Side-chain replacements in a nanobody modelled against a four-helix bundle protein

Target, a four-helix bundle protein from Candidatus Curtissbacteria (possibly one domain of it): MIYDVTDLDVYNRALKALNLVYRLEKQIPNSHYRLAIQLTSAAEGIPAHIAEGFAKRRSIKEWRRYLDIAMGSSDETITQARAINVLSDHFVKIDKNLCNQVTSEYKIISKQLNKLKNNWVDYYKKI

Starting nanobody (VHH): QVQLVESGGGLVQPGRSLRLSCAASGYSIMFARSAWYRQAPGKQRELVASITFLGDTDYADSVKGRFTISRDNGKNTVYLQMNSLKPEDTAVYYCNVGHNKYWGQGTQVTVSS

This is the structural model for those sequences.
Amino acid sequence: MIYDVTDLDVYNRALKALNLVYRLEKQIPNSHYRLAIQLTSAAEGIPAHIAEGFAKRRSIKEWRRYLDIAMGSSDETITQARAINVLSDHFVKIDKNLCNQVTSEYKIISKQLNKLKNNWVDYYKKI
Amino acid sequence: QVQLVESGGGLVQPGRSLRLSCAASGYSIMFARSAWYRQAPGKQRELVASITFLGDTDYADSVKGRFTISRDNGKNTVYLQMNSLKPEDTAVYYCNVGHNKYWGQGTQVTVSS
Repeated sequence: MIYDVTDLDVYNRALKALNLVYRLEKQIPNSHYRLAIQLTSAAEGIPAHIAEGFAKRRSIKEWRRYLDIAMGSSDETITQARAINVLSDHFVKIDKNLCNQVTSEYKIISKQLNKLKNNWVDYYKKI
Repeated sequence: QVQLVESGGGLVQPGRSLRLSCAASGYSIMFARSAWYRQAPGKQRELVASITFLGDTDYADSVKGRFTISRDNGKNTVYLQMNSLKPEDTAVYYCNVGHNKYWGQGTQVTVSS
């Protein structure tokens, strides 16, 4: 039985992945601070949407809706990391390998969110 | 209550094999990360092997090719197959589920001639 959102693999992975995102954020020049904000907002949204959907999981439609929203935030994080990868052609401080690590990690997170959405069976039973 | 019960430890000679089992009750491992850790006397607890809920595995360099983590969702059980055991593998082995949330009491593995 799953009691807490912290019991879900993808939730913990999304939290740990923020370390990569904050490392990349620090490399973004002040002239492009909007990309830095967009990256971190999208990435931070993923565990938040999972937690909100989990709280509402008695409704399978609501749970799946929030998992879809989390997947959207994960895809946005990937797109922002790709934009920063392009920016790295103009700013040597931006590490292309770190951009690729972010992209790769959030592709895995998107796969985990999709699998969770499609295979969720409600093990919680109210008495 | 969530309980993790390890079994399969013991004293074996170098080069032999052991299979550790970790049976979970009160907790479903289906959507969780599962792992085995070990702690030798005087050393810090170290990750040995992990498996994601998708089935992706990862191993410490010292055990790659010799140890295999697996799970059976139907039996709610996590396994560690340990082949080609060395004296350096001597430790208490701990089952972990839920990203360091739930721990077993440990099972002793001793590899000695």

The site joins the target's N-terminal segment, including Asp4, Asp7 and Asp9, to a C-terminal helical stretch that carries Gln112, Lys115, Leu116 and Tyr123. In the starting model, binder Phe31 in CDR1 bridges these regions, Phe53 and Leu54 in CDR2 lie against the C-terminal stretch, and His99 and Lys101 in CDR3 make polar contacts with the N-terminal segment. Residues are numbered sequentially along each chain, without an antibody numbering scheme. All structures and binding outcomes here are computed, not measured. The starting nanobody serves as the first running best.

(1) Swapped into the running best, A32V boosts predicted binding to the target. In CDR1, binder Ala32 only grazes target Asp7 and Asp9, whereas valine rests against Asp7. Nearby, binder Tyr27 gains a hydrogen bond to the same aspartate, although binder His99 and Lys101 lose theirs to target Asp9 and Thr6. A compact branched side chain probably fills space that alanine leaves empty. A32V is carried forward.

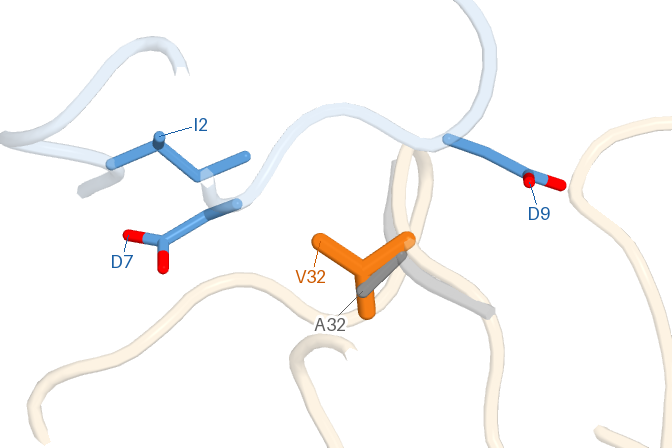
A32V beside target Ile2, Asp7 and Asp9, with the old side chain in gray, the new one in orange and target residues in blue. Dashes in these pictures mark polar contacts in a single prediction; only those that persist from model to model count as bonds in the text.

(2) According to the prediction, T52K+F53Y makes the binder much worse at holding the target. Before these CDR2 replacements, binder Thr52 is marginally in contact with target Asp9, while Phe53 hydrogen-bonds to Asp9 through its backbone and lies against target Asp9, Gln112, Lys115 and Leu116. The variant cannot be placed reliably, so its contacts are unknown. A long lysine or an added hydroxyl might crowd this junction, but their effects cannot be separated. Neither is kept.

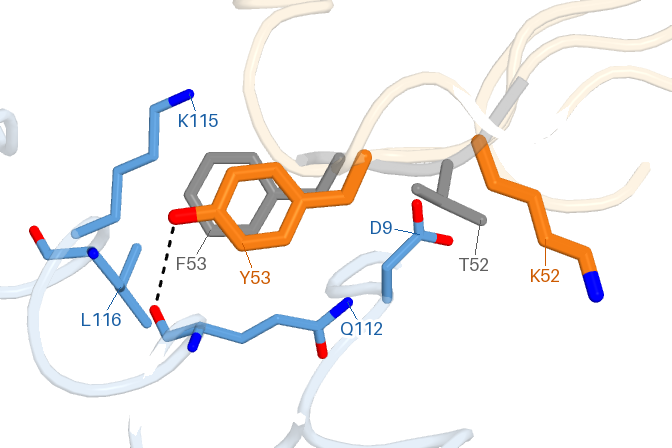
T52K+F53Y with target Asp9, Gln112, Lys115 and Leu116.

(3) Relative to the running best, V32Y seems to strongly disfavor complex formation in the model. Binder Val32 sits against target Asp7, and with tyrosine in its place no trustworthy arrangement of the complex emerges. The likeliest reading is that the space beside Asp7 cannot take an aromatic ring. Valine stays.

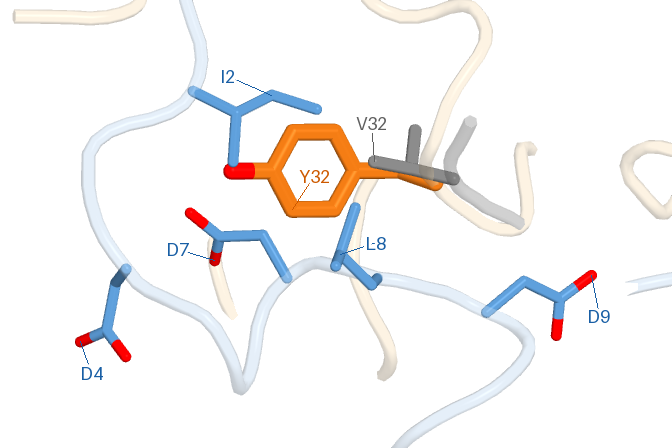
V32Y laid onto the earlier design's pose, with target Ile2, Asp4, Asp7, Leu8 and Asp9.

(4) When M30E+F31P is introduced into the running best, predicted binding improves greatly. In CDR1, binder Met30 lies against target Asn119, while its replacement only brushes target Lys115, Asn119 and Tyr123. Binder Phe31 contacts target Ile2, Leu116, Asn119 and Trp120; proline instead meets Ile2, Leu8 and Tyr123 and preserves the backbone hydrogen bond with target Asp9. The backbone of binder Phe53 also gains a hydrogen bond to target Lys115. Proline may stiffen the loop in a useful shape, and glutamate may suit the lysines nearby, but neither can be credited alone. Both are carried forward.

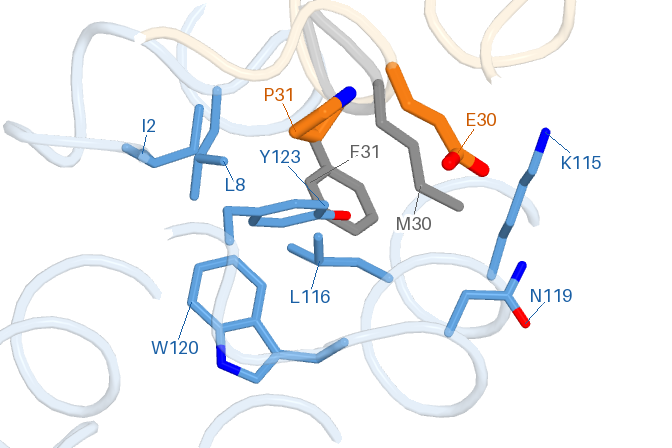
M30E+F31P with target Ile2, Leu8, Lys115, Leu116, Asn119, Trp120 and Tyr123.

(5) Computed binding strength for the V32N+H99Y variant seems far lower than for the running best. The replacements remove binder Val32 from target Asp7 and, in CDR3, binder His99, which touches target Asp9 and Asn12 and hydrogen-bonds to the latter. The model gives no dependable pose for the variant. A polar amide at position 32 or a larger ring at position 99 could each be responsible. The running best is unchanged.

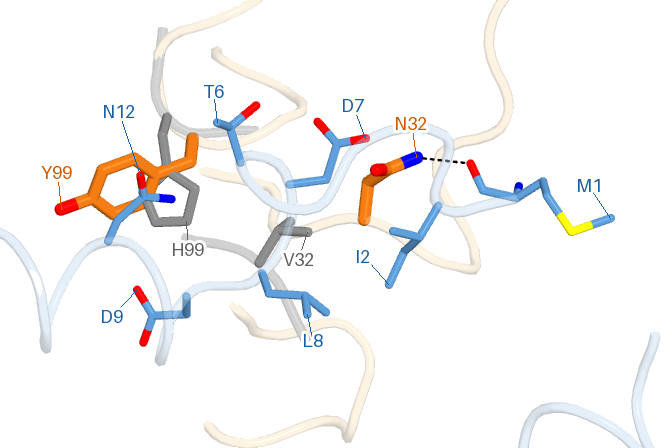
V32N+H99Y with target Met1, Ile2, Thr6, Asp7, Leu8, Asp9 and Asn12.

(6) H99K sharply weakens predicted binding to the target. Binder His99 contacts target Asp9 and hydrogen-bonds to target Asn12, whereas lysine hardly reaches Asn12 and forms no salt bridge with Asp9. Hydrogen bonds from binder Gly26 to target Tyr3 and from binder Lys101 to target Thr6 also disappear. The fit of the compact, polar histidine ring appears to matter more here than a positive charge near an acidic surface. Histidine is retained.

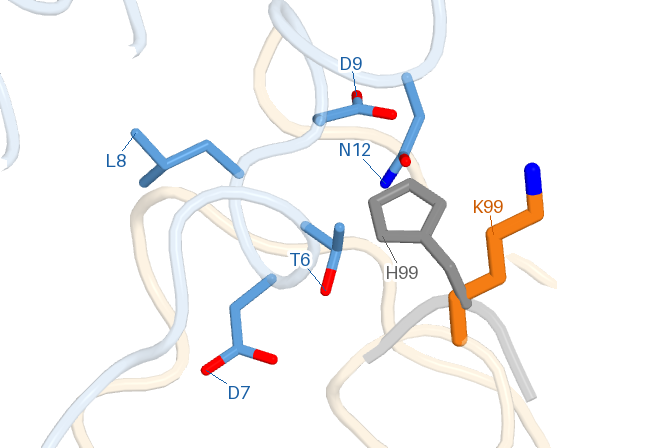
H99K with target Thr6, Asp7, Leu8, Asp9 and Asn12.

(7) Swapped into the running best, L54D impairs modelled binding to the target. Binder Leu54 in CDR2 lies along target Lys111, Gln112 and Lys115. Aspartate still touches Gln112 and Lys115 and adds a hydrogen bond to Gln112, but it loses Lys111 and pairs with neither lysine. CDR1 contacts also shift, with binder Pro31 leaving target Ile2 and Leu8 for Trp120. Leucine probably works by covering the hydrocarbon stems of the target's long polar side chains, which a short carboxylate does less well. The replacement is dropped.

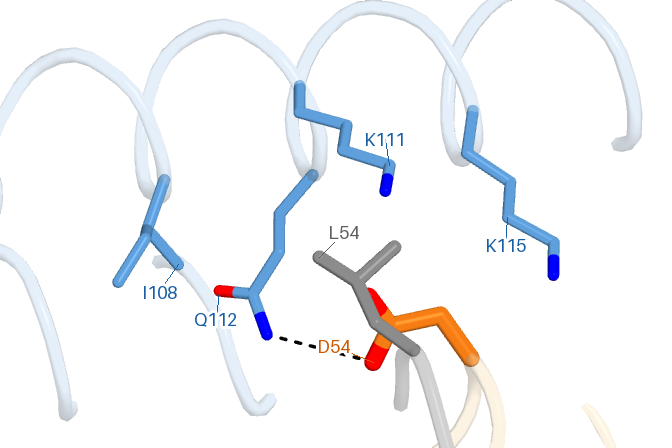
L54D with target Ile108, Lys111, Gln112 and Lys115.

(8) According to the prediction, G26Y+V32Y leaves the binder far less able to hold the target. In the running best, the backbone of binder Gly26 in CDR1 hydrogen-bonds to target Tyr3, and binder Val32 abuts target Asp7. The position of the variant on the target is too uncertain to interpret. V32Y alone gives the same kind of result in variant 3, so little can be concluded about G26Y. Neither is adopted.

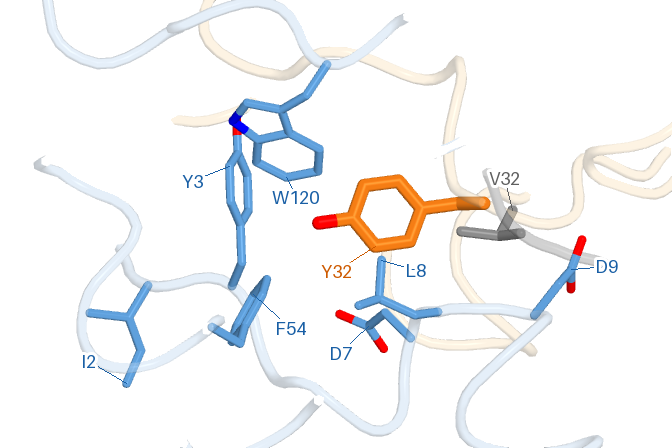
The V32Y replacement with target Ile2, Tyr3, Asp7, Leu8, Asp9, Phe54 and Trp120.

(9) Relative to the running best, S28P+T52G seems to strongly favor complex formation in the model. In CDR1, binder Ser28 contacts only target Tyr123, while proline nestles among target Ile2, Tyr123 and Ile127, a nonpolar patch well suited to its ring. In CDR2, glycine gives up the faint contacts of binder Thr52 with target Arg13 and Gln112 and remains just within reach of Asp9. Binder Arg33 now forms a salt bridge with target Asp9, despite approaching the like-charged Arg13, and the backbone hydrogen bond of binder Gly26 moves from target Tyr3 to Met1. Removing the threonine side chain may make room for Arg33, although the gain belongs to the pair. Both replacements are carried forward.

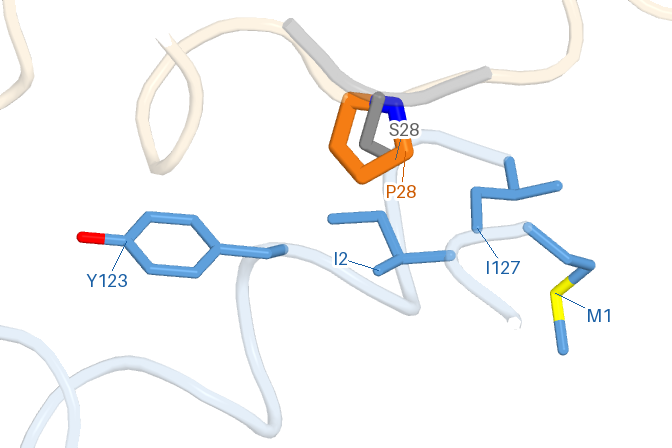
The S28P replacement with target Met1, Ile2, Tyr123 and Ile127.

(10) When F53Y+D56S is introduced into the running best, predicted binding declines. Tyrosine keeps the contacts of binder Phe53 with target Asp9, Gln112, Lys115, Leu116 and Tyr123, and adds hydrogen bonds to Tyr123 and the backbone of Lys115 and Leu116. Also in CDR2, serine relieves the repulsion between binder Asp56 and target Asp9 but reduces a salt bridge with target Arg13 to a hydrogen bond. The lost charge pair, or the cost of burying a hydroxyl, may outweigh the new bonds. Neither replacement is kept.

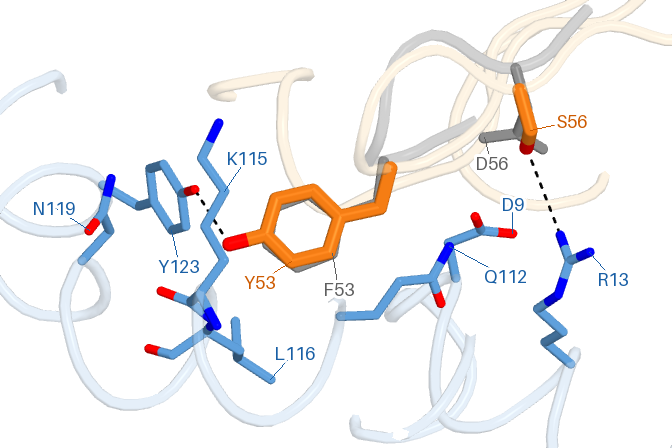
F53Y+D56S with target Asp9, Arg13, Gln112, Lys115, Leu116, Asn119 and Tyr123.

(11) Computed binding strength for the V32L+G52T variant seems much lower than for the running best. Leucine touches target Asp7 as binder Val32 does, and the restored Thr52 again skims target Asp9, Arg13 and Gln112. The salt bridges from binder Arg33 to target Asp9 and from binder Asp56 to target Arg13 both vanish. This mirrors variant 9 and suggests that a side chain at position 52 obstructs the charge network, though leucine may share the blame. Val32 and Gly52 stay.

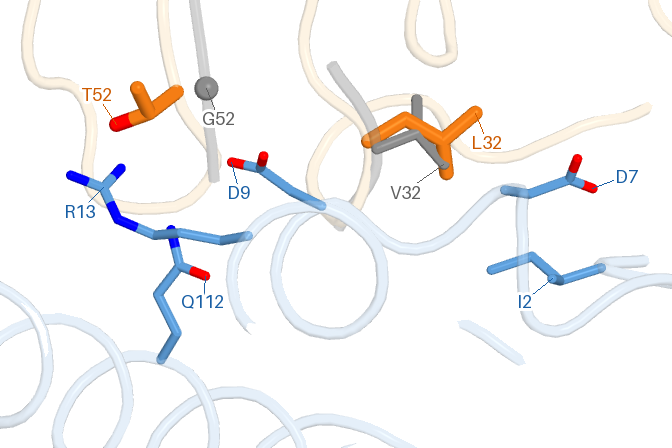
V32L+G52T with target Ile2, Asp7, Asp9, Arg13 and Gln112.

(12) L54P+K101I greatly weakens predicted binding to the target. Binder Leu54 now touches only target Gln112, and proline keeps that contact while adding Lys115. In CDR3, binder Lys101 forms salt bridges with target Asp4 and Asp7, whereas isoleucine has no charge and scarcely meets Asp7. Losing those charge pairs is the more obvious cost, but proline could also strain CDR2. The variant is set aside.

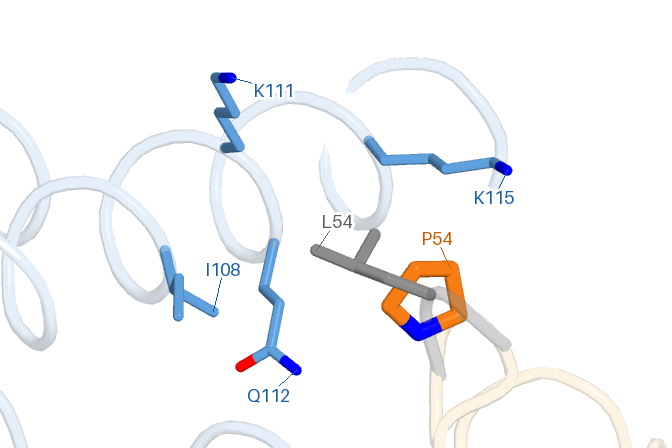
The L54P replacement with target Ile108, Lys111, Gln112 and Lys115.

(13) Swapped into the running best, F53S+G98N severely impairs modelled binding. Serine retains the backbone hydrogen bonds of binder Phe53 and adds side-chain bonds to target Asp9 and Gln112, but it no longer packs against target Gln112, Lys115, Leu116 or Tyr123. In CDR3, asparagine hydrogen-bonds to target Asp7, which binder Gly98 only approaches, while binder His99 loses contact with target Asn12. The polar gains probably cannot make up for the missing ring, although G98N may carry its own penalty. Both are discarded.

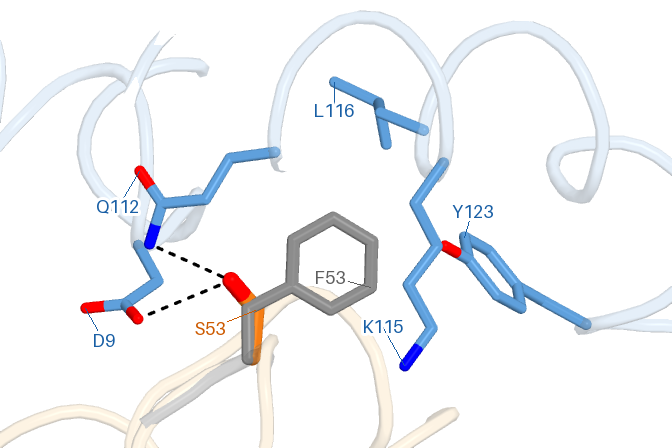
The F53S replacement with target Asp9, Gln112, Lys115, Leu116 and Tyr123.

(14) According to the prediction, E30Q+F53W makes the binder far worse at holding the target. In the current running best, binder Glu30 forms salt bridges with target Lys115 and Lys126 and leans on Tyr123; neutral glutamine retains none of this and only grazes target Asn119. At binder position 53, tryptophan contacts target Lys115, Leu116 and Asn119 but loses Asp9, Gln112 and Tyr123, as though too large to sit where phenylalanine does. Either change could account for the decline, and neither is kept.

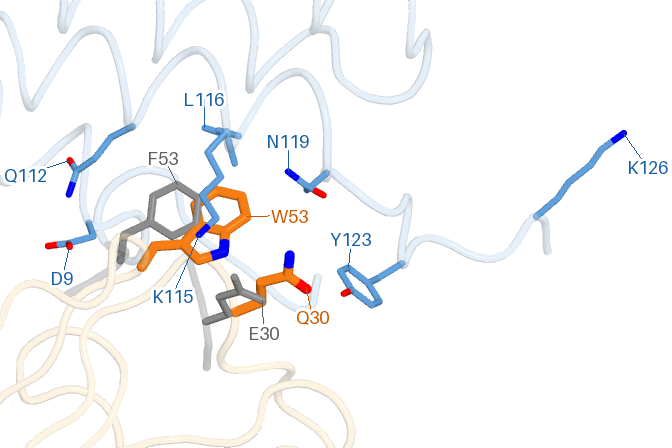
E30Q+F53W with target Asp9, Gln112, Lys115, Leu116, Asn119, Tyr123 and Lys126.

(15) Relative to the running best, V32I seems to leave predicted complex formation essentially unaffected. Isoleucine rests against target Asp7 just as binder Val32 does, and the other contacts persist. Both side chains branch at the beta carbon, and the extra carbon appears to be tolerated without adding anything. Valine remains in the running best.

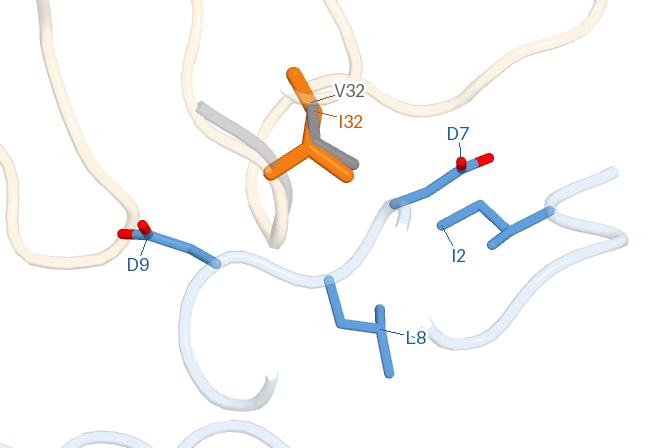
V32I with target Ile2, Asp7, Leu8 and Asp9.

(16) When Y27F is introduced into the running best, predicted binding declines. Binder Tyr27 in CDR1 lies against target Ile2 and Asp7 and hydrogen-bonds to Asp7. Phenylalanine loses these interactions and makes only glancing contact with target Ile127, and binder Lys101 no longer packs against Asp7. Since the side chains differ only by a hydroxyl, that group probably anchors the ring at the aspartate. Tyrosine is retained.

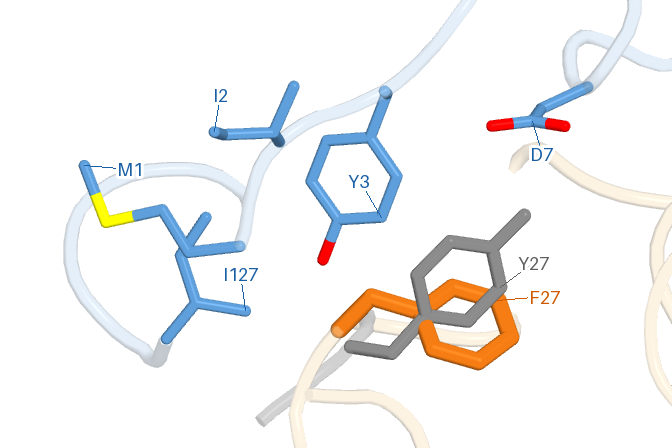
Y27F with target Met1, Ile2, Tyr3, Asp7 and Ile127.

The best design overall is variant 9, which carries S28P+M30E+F31P+A32V+T52G. Its interface is modelled with confidence, and it is predicted to bind far better than the starting nanobody.

Final sequence: QVQLVESGGGLVQPGRSLRLSCAASGYPIEPVRSAWYRQAPGKQRELVASIGFLGDTDYADSVKGRFTISRDNGKNTVYLQMNSLKPEDTAVYYCNVGHNKYWGQGTQVTVSS

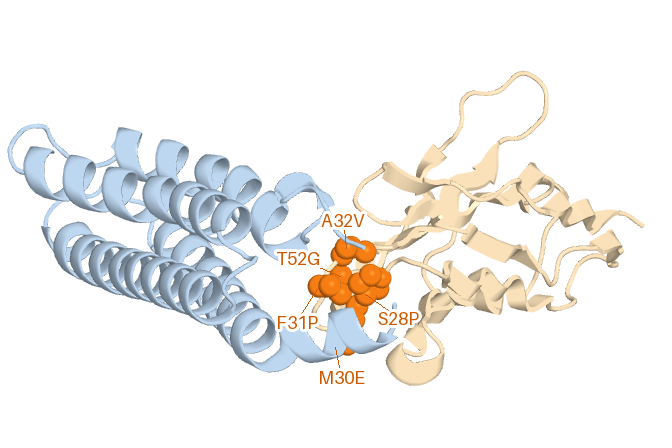
The whole final complex, with the target in pale blue, the binder in pale orange and the side chains that differ from the start as orange spheres.

The predictions favor a binder that joins the target's acidic N-terminal segment to its lysine-bearing C-terminal stretch. At target Asp7, they favor binder Tyr27 with its hydroxyl and a compact, beta-branched valine or isoleucine at position 32. Single replacements also support histidine over lysine at binder position 99, next to target Asn12, and leucine over aspartate at position 54, next to target Gln112.

The remaining preferences rest on paired replacements and are less certain individually. They are prolines at binder positions 28 and 31 against the nonpolar surface around target Tyr123, phenylalanine at position 53 between target Asp9 and Leu116, and glycine at position 52. Charges are favored where they find a partner: binder Glu30 with target Lys115 and Lys126, binder Arg33 with target Asp9, binder Asp56 with target Arg13, and binder Lys101 with target Asp4 and Asp7. The predictions argue against an aromatic ring at binder position 32, against removing these paired charges, and against trading close nonpolar packing for extra hydrogen bonds or an unpaired charge.